# Nanobody substitutions against a Piscirickettsiaceae RNA-binding protein

The target, an RNA-binding protein from Piscirickettsiaceae: MALTIQQKKALRGLAHHLNPVIQIGAKGVTDALMDELNSTLDHHELIKIRINEGDREERKAIIEAVVNATGAELVQSIGKVFVLFRRNPEKKDSDFAQLR

The starting nanobody: QVQLVESGGGLVQAGDSLRLSCAASGLTFSDYIMGWFRQAPGREREFVASINGDGSDTYGTDSVKGRFAISRDNAKNTMYLQMNSLKPEDTAVYYCAALEASTEVPQPLYWGQGTQVTVSS

The two are predicted to dock like this:
């Protein structure tokens, strides 16, 4: 289910203060990165990621590939960082449910 | 057992000020990003302001910019929202929220029960 505008604004407000927990290096989108992304999204649902390499267009392409491959919602993208949200249906009611 | 308890709401006139408090217990307060949200009847809960663990960085939504200030006192496990120049559109139930910033533990998002703020013209 797609996030509403207010839900994205709420997630951005919380994510503003998060530190990146995953960094994407020169190898780009690898199988190891995808395993790490999926595991981290399952545990935390809202995460910040830093892209260390590439110009603006290369970073945009990486973000699109990651979003498509994870099925996560893109909450925010500013500079070298972007924020993903993906609810884990295996958790008890998501802690973010009240934002709906 | 985490608890977040808001206080300081009330009925005021447009142009008045209020200070909301959120007292936290059952957590290591400085590990938490804290936030204020509000919900008017028939509307979605919306973000107001947030503050990082040590209080060094704050962020606020555009509609309250320059009027509301978020702060925290980690020695008292309390977050504050100073609301100045209140307008009728600020009328809502105000909720505090806590989000653990750690990436090694599932990140629960905790909520308080809310405090009513009513601003009459």
């Amino acid at each position: 289910m797609a996030l509403t505008i207010q839900q994205k604004k709420a997630l951005r407000g919380l994510a503003h203060h998060l530190n990146p927990v995953i960094q994407i290096g020169a190898k780009g989108v690898t199988d190891a990165l995808m395993d790490e992304l999926n595991s981290t999204l399952d545990h935390h649902e809202l995460i910040k990621i830093r892209i260390n390499e590439g110009d603006r267009e290369e970073r945009k392409a990486i973000i699109e590939a990651v979003v498509n491959a994870t099925g996560a919602e893109l909450v925010q993208s500013i500079g070298k960082v972007f924020v993903l949200f993906r609810r884990n249906p295996e958790k008890k009611d998501s802690d973010f449910a009240q934002l709906r | 057992q985490v608890q977040l308890v808001e206080s300081g709401g009330g009925l005021v006139q447009a142009g008045d000020s209020l200070r909301l408090s959120c007292a936290a217990s059952g957590l290591t307060f400085s590990d938490y990003i804290m936030g204020w949200f509000r919900q008017a009847p028939g509307r979605e809960r919306e973000f107001v302001a947030s503050i990082n663990g040590d209080g060094s960085d704050t962020y606020g939504t555009d509609s309250v910019k320059g009027r509301f200030a978020i702060s925290r006192d980690n020695a008292k496990n309390t977050m504050y929202l100073q609301m100045n120049s209140l307008k009728p559109e600020d009328t809502a139930v105000y909720y505090c929220a806590a989000l653990e910033a750690s990436t090694e533990v599932p990140q629960p998002l905790y909520w308080g029960q809310g405090t009513q703020v009513t601003v009459s013209s």

The site included a helical face of the target bearing A10, G13, L14 and H16, the loop from H17 to V21, the stretch from H43 to K48, and the C-terminal tail. The binder's framework and CDR2 covered the helical face and H17, while CDR3 reached toward H44 and the tail. Numbering is sequential along each chain, including the nanobody.

All structures and outcomes were computed, and none was measured experimentally. Each variant was built on and compared with the best design so far, called the reference.

## T58P

T58P was predicted to underperform the reference by a wide margin. The CDR2 threonine had only grazed target H16 and H17, and the variant gave no reliable pose. Proline may have distorted the backbone beside the binder's contact residues D57 and Y59.

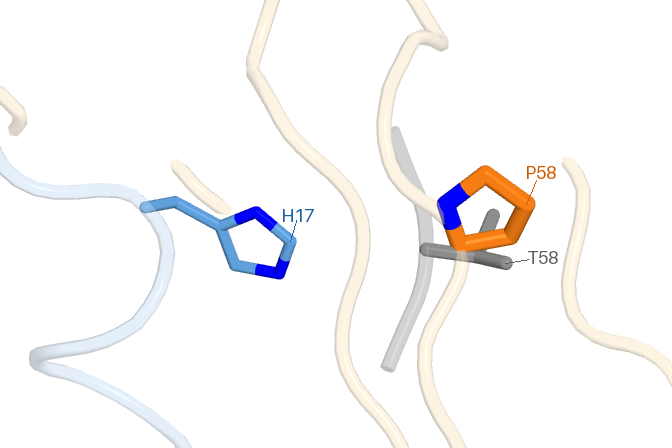
T58P laid onto the earlier pose near target H17, with the old side chain gray, the new one orange and target residues blue. In every panel, a dashed line is a polar contact in that particular model; the text follows the consensus of the predictions, so the two can differ.

## P108K

With P108K, predicted affinity rose. The CDR3 proline had hardly touched target D95, whereas lysine packed against D93 and formed a salt bridge, plausibly suiting this acidic tail. Binder L99 also gained contact with target L14, although binder T103 lost its packing on V21. This became the reference.

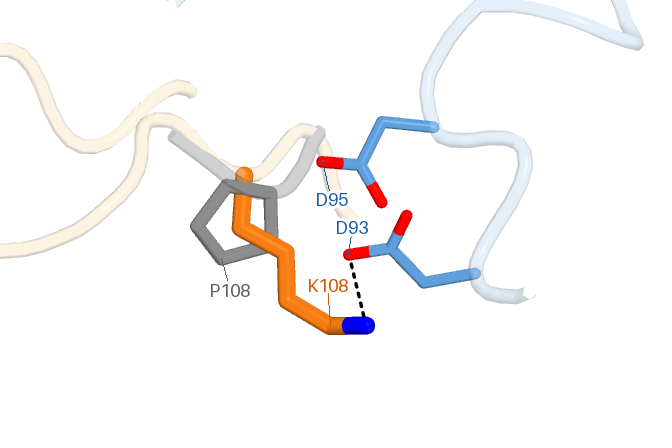
P108K beside target D93 and D95.

## I33L/T103P

Modelled binding was impaired by I33L/T103P. In CDR1, leucine kept target H17 but exchanged L18 for L14. In CDR3, proline merely brushed target H44, much as threonine had brushed V21. Either substitution could have been responsible.

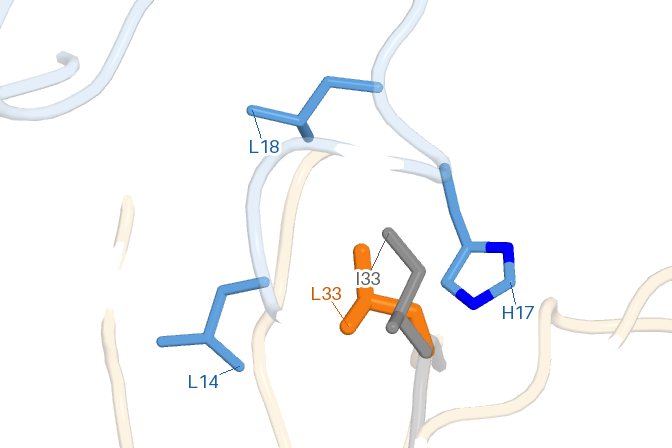
I33L with target L14, H17 and L18.

## I33M/Y59T

I33M/Y59T reduced predicted binding. Methionine also traded target L18 for L14, and binder L99 lost its own L14 contact. In CDR2, the smaller threonine retained target H16 but not G13. The two effects could not be separated.

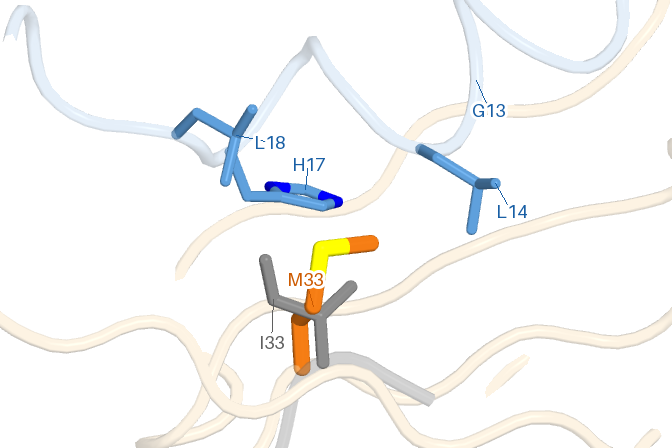
I33M with target G13, L14, H17 and L18.

## Y59N/L109H

Y59N/L109H brought a steep computed decline, leaving no trustworthy pose. The tyrosine had covered target G13 and H16, and the CDR3 leucine had packed against L14, D95 and F96. More polar replacements may have suited these packing roles poorly, though neither was tested alone.

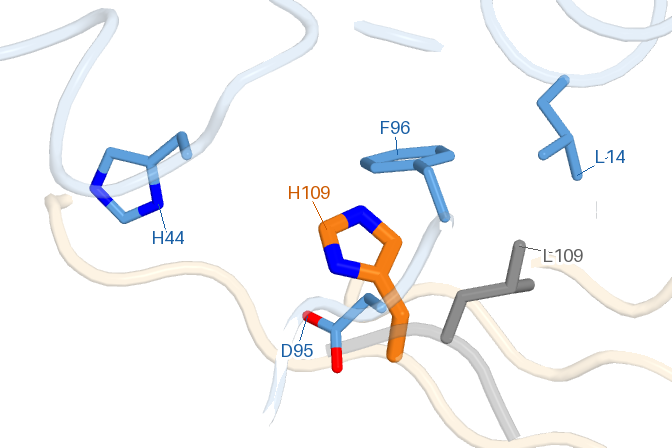
L109H near target L14, H44, D95 and F96.

## T58D/Y59K

T58D/Y59K was predicted to be unfavorable. Aspartate only skimmed target H17, and lysine preserved the tyrosine's packing on G13 and H16. Binder T103 regained target V21, but the binder's S50 backbone and D57 each lost a hydrogen bond to H17, suggesting that the pair unsettled neighboring CDR2 contacts.

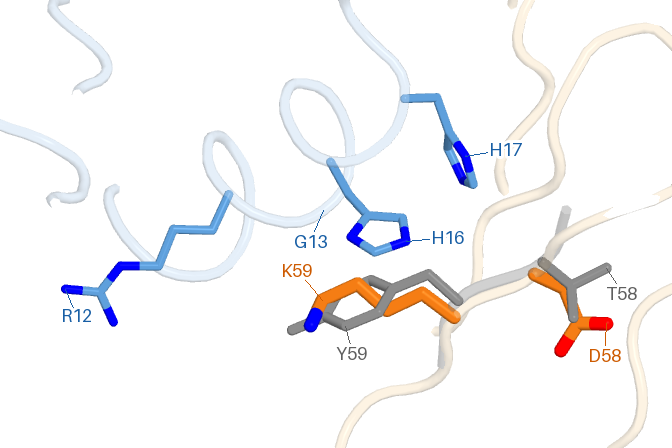
T58D/Y59K near target R12, G13, H16 and H17.

## D57Y

D57Y fell far below the reference in predicted binding. The CDR2 aspartate had hydrogen-bonded to both target H16 and H17, while tyrosine kept only the packing on H17. A compact carboxylate can accept hydrogen bonds from histidines, and a bulky ring apparently could not replace it.

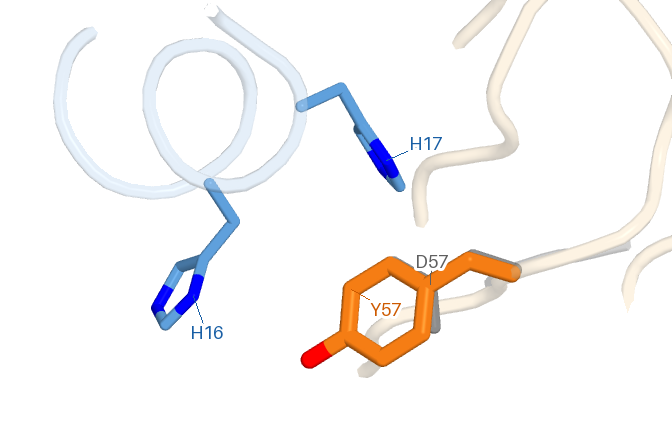
D57Y beside target H16 and H17.

## L109I

L109I cost predicted affinity. Isoleucine still packed against target D95 and F96 but no longer met L14, and binder I33 lost target L18. Since both side chains are hydrophobic and equal in size, the position of the branch probably mattered.

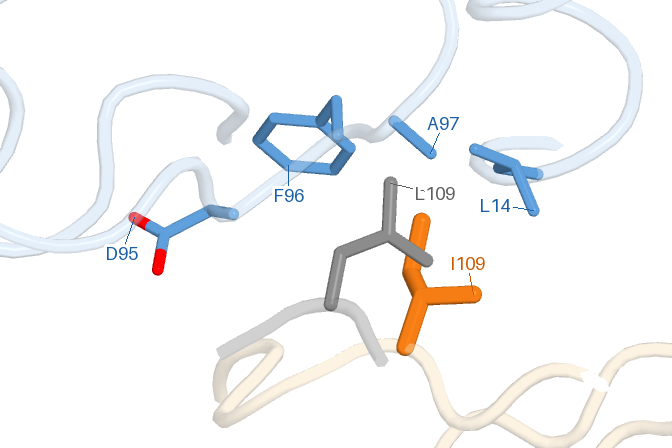
L109I with target L14, D95, F96 and A97.

## N52S/D57Q

Modelled binding was severely impaired under N52S/D57Q. Serine packed on target H17 as asparagine had, but glutamine made only glancing contact with H16 and H17. Binder T103 recovered target V21. Given D57Y, losing the aspartate's hydrogen bonds was the likelier cause, although N52S may have contributed.

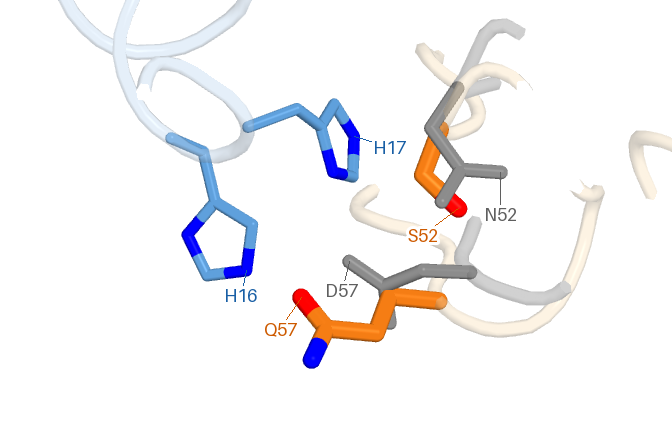
N52S/D57Q beside target H16 and H17.

## S50G/Y59W

S50G/Y59W sharply reduced predicted binding, and no dependable pose emerged. The CDR2 serine had hydrogen-bonded to the target's G13 backbone and to H17. Glycine removed its hydroxyl while tryptophan added bulk where tyrosine had met G13 and H16, and either might have disrupted the fit.

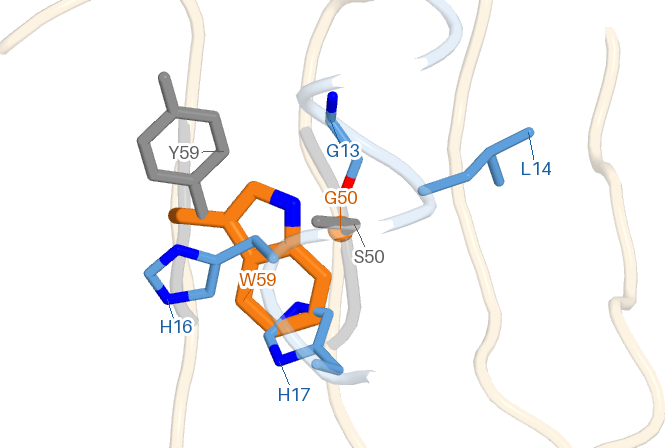
S50G/Y59W laid onto the earlier pose near target G13, L14, H16 and H17.

## Q107R

Q107R gave a computed improvement over the reference. There, the CDR3 glutamine had made only a backbone hydrogen bond to target K91. Arginine kept it, packed against L18 and H44, and donated a hydrogen bond to the L46 backbone, while its own backbone bonded to H44 and the H43 backbone. Binder P106 and T103 gained packing on target H43 and V21, respectively.

Arginine's long stem and polar tip seemed to suit a patch mixing hydrophobic side chains with accessible backbone. Q107R was carried forward alongside P108K.

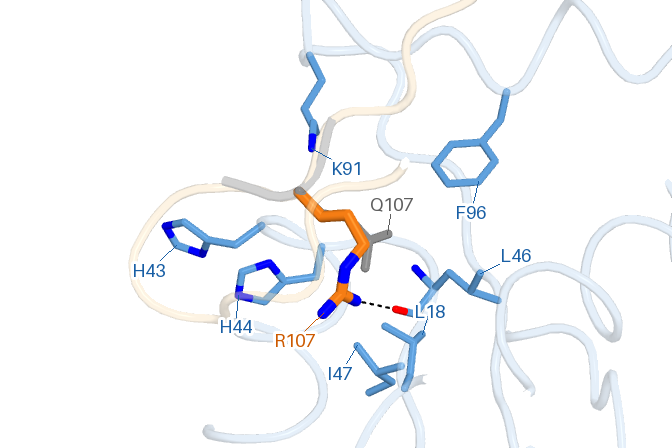
Q107R among target L18, H43, H44, L46, K91 and F96.

## Y59F

Y59F had essentially no predicted effect. Phenylalanine covered target G13 and H16 just as tyrosine had, so the hydroxyl appeared dispensable. The reference kept its tyrosine.

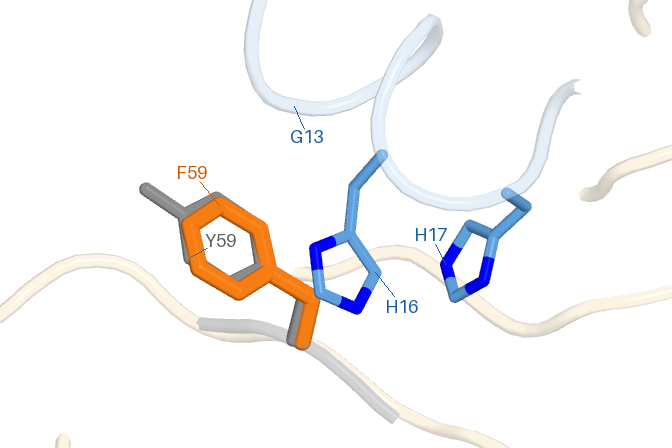
Y59F with target G13, H16 and H17.

## R107G

R107G was predicted to underperform the reference. Arginine's packing and hydrogen bonds gave way to a faint contact with target H44, and binder P106 lost H43. Even the backbone bonds disappeared, suggesting that the side chain had helped hold CDR3 in place.

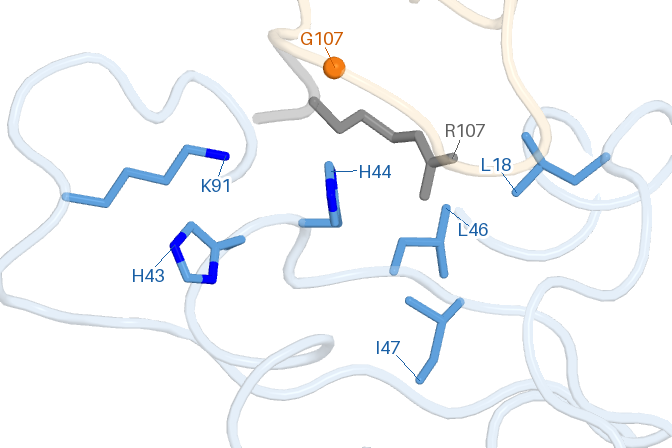
R107G near target L18, H43, H44, L46 and K91.

## L99M/T103Y

L99M/T103Y increased predicted affinity. In CDR3, leucine had packed only on target L14, whereas the flexible methionine also reached L18, L46 and F96, a hydrophobic cluster. Threonine had packed only on V21. Tyrosine added packing on H44 and I47, hydrogen bonds to the N19 and K48 backbones, and a bond from its own backbone to H44.

Binder R107 also gained target F96. Both substitutions entered the reference, though this comparison could not divide the credit.

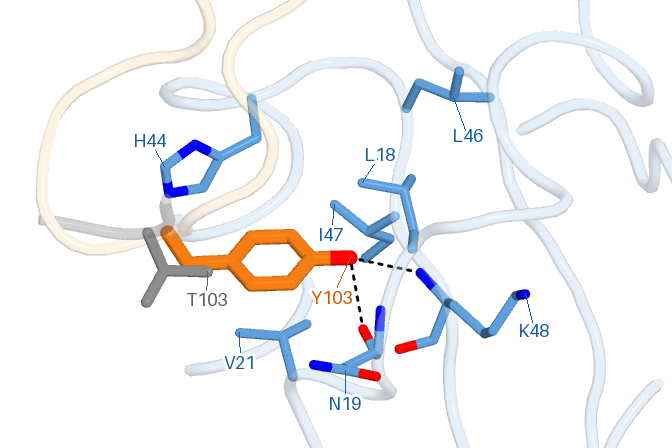
T103Y among target N19, V21, H44, I47 and K48.

## Y103I

Modelled binding was weakened by Y103I. Isoleucine kept the packing on target V21 and the backbone bond to H44, but lost the packing on H44 and I47 and the bonds to N19 and K48. Binder R107 also lost target F96. Hydrophobicity alone seemed insufficient without tyrosine's reach and hydroxyl.

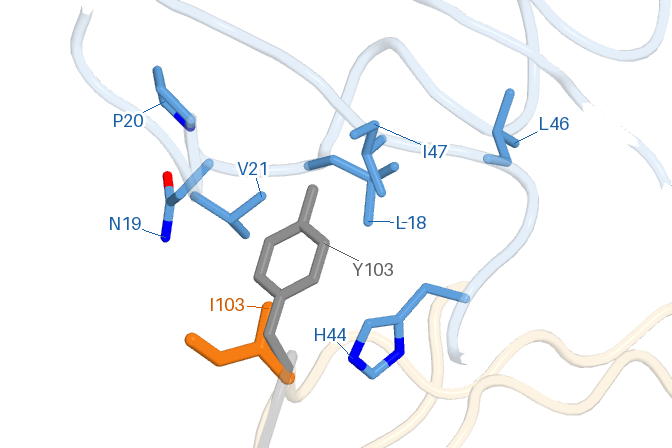
Y103I near target N19, V21, H44 and I47.

## S50L

S50L greatly reduced predicted binding. Leucine packed on target G13 and L14 but lost all of serine's hydrogen bonds to G13 and H17. Binder L109 gained target L99, yet binder I33, F37 and F47 lost L18, L14 and G13, respectively. The larger side chain probably pushed the surrounding surfaces apart.

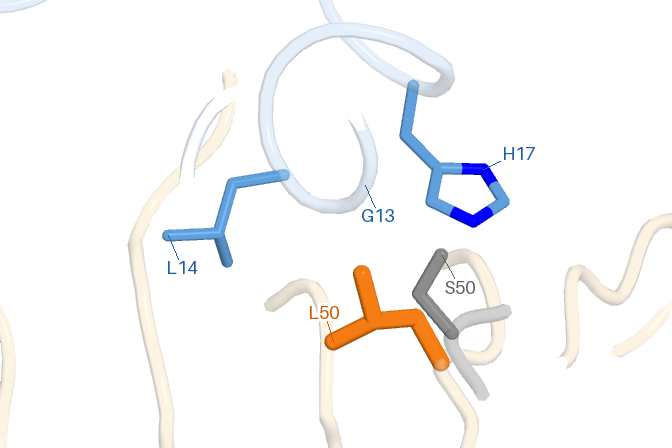
S50L against target G13, L14 and H17.

## The final design and what the target prefers

The best design carried L99M/T103Y/Q107R/P108K, all in CDR3. It was predicted to bind far better than the start, with a confidently modelled interface, although the K108 salt bridge was no longer among its contacts.

Its sequence: QVQLVESGGGLVQAGDSLRLSCAASGLTFSDYIMGWFRQAPGREREFVASINGDGSDTYGTDSVKGRFAISRDNAKNTMYLQMNSLKPEDTAVYYCAAMEASYEVPRKLYWGQGTQVTVSS

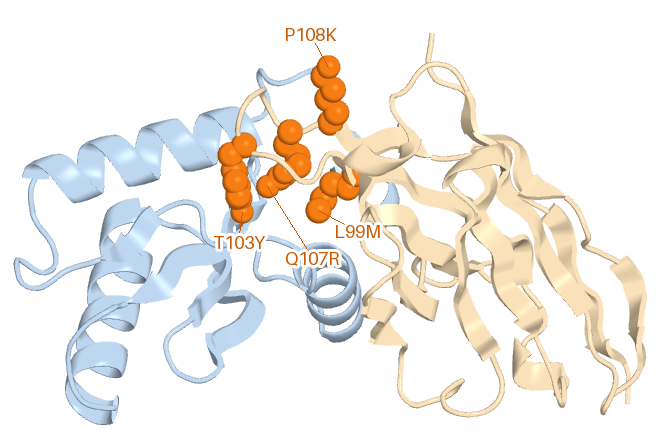
The final complex, with the target pale blue, the binder pale orange and side chains differing from the start as orange spheres.

The predictions favored small polar side chains facing target G13, H16 and H17, namely binder S50 and D57, with tyrosine or phenylalanine serving equally at 59. In CDR3 they favored long side chains that both pack and bond to the target's backbone, tyrosine at 103 and arginine at 107, along with lysine over proline at 108. Binder L109 was preferred against the target's tail, and M99 filled the hydrophobic cluster around target L14, though its contribution was never isolated. Binder I33 and the untested framework residues F37, F47 and W111 supplied further packing.

The predictions argued against bulk at binder positions 50 and 57, proline at 58, isoleucine at 109, and trimming Y103 or R107.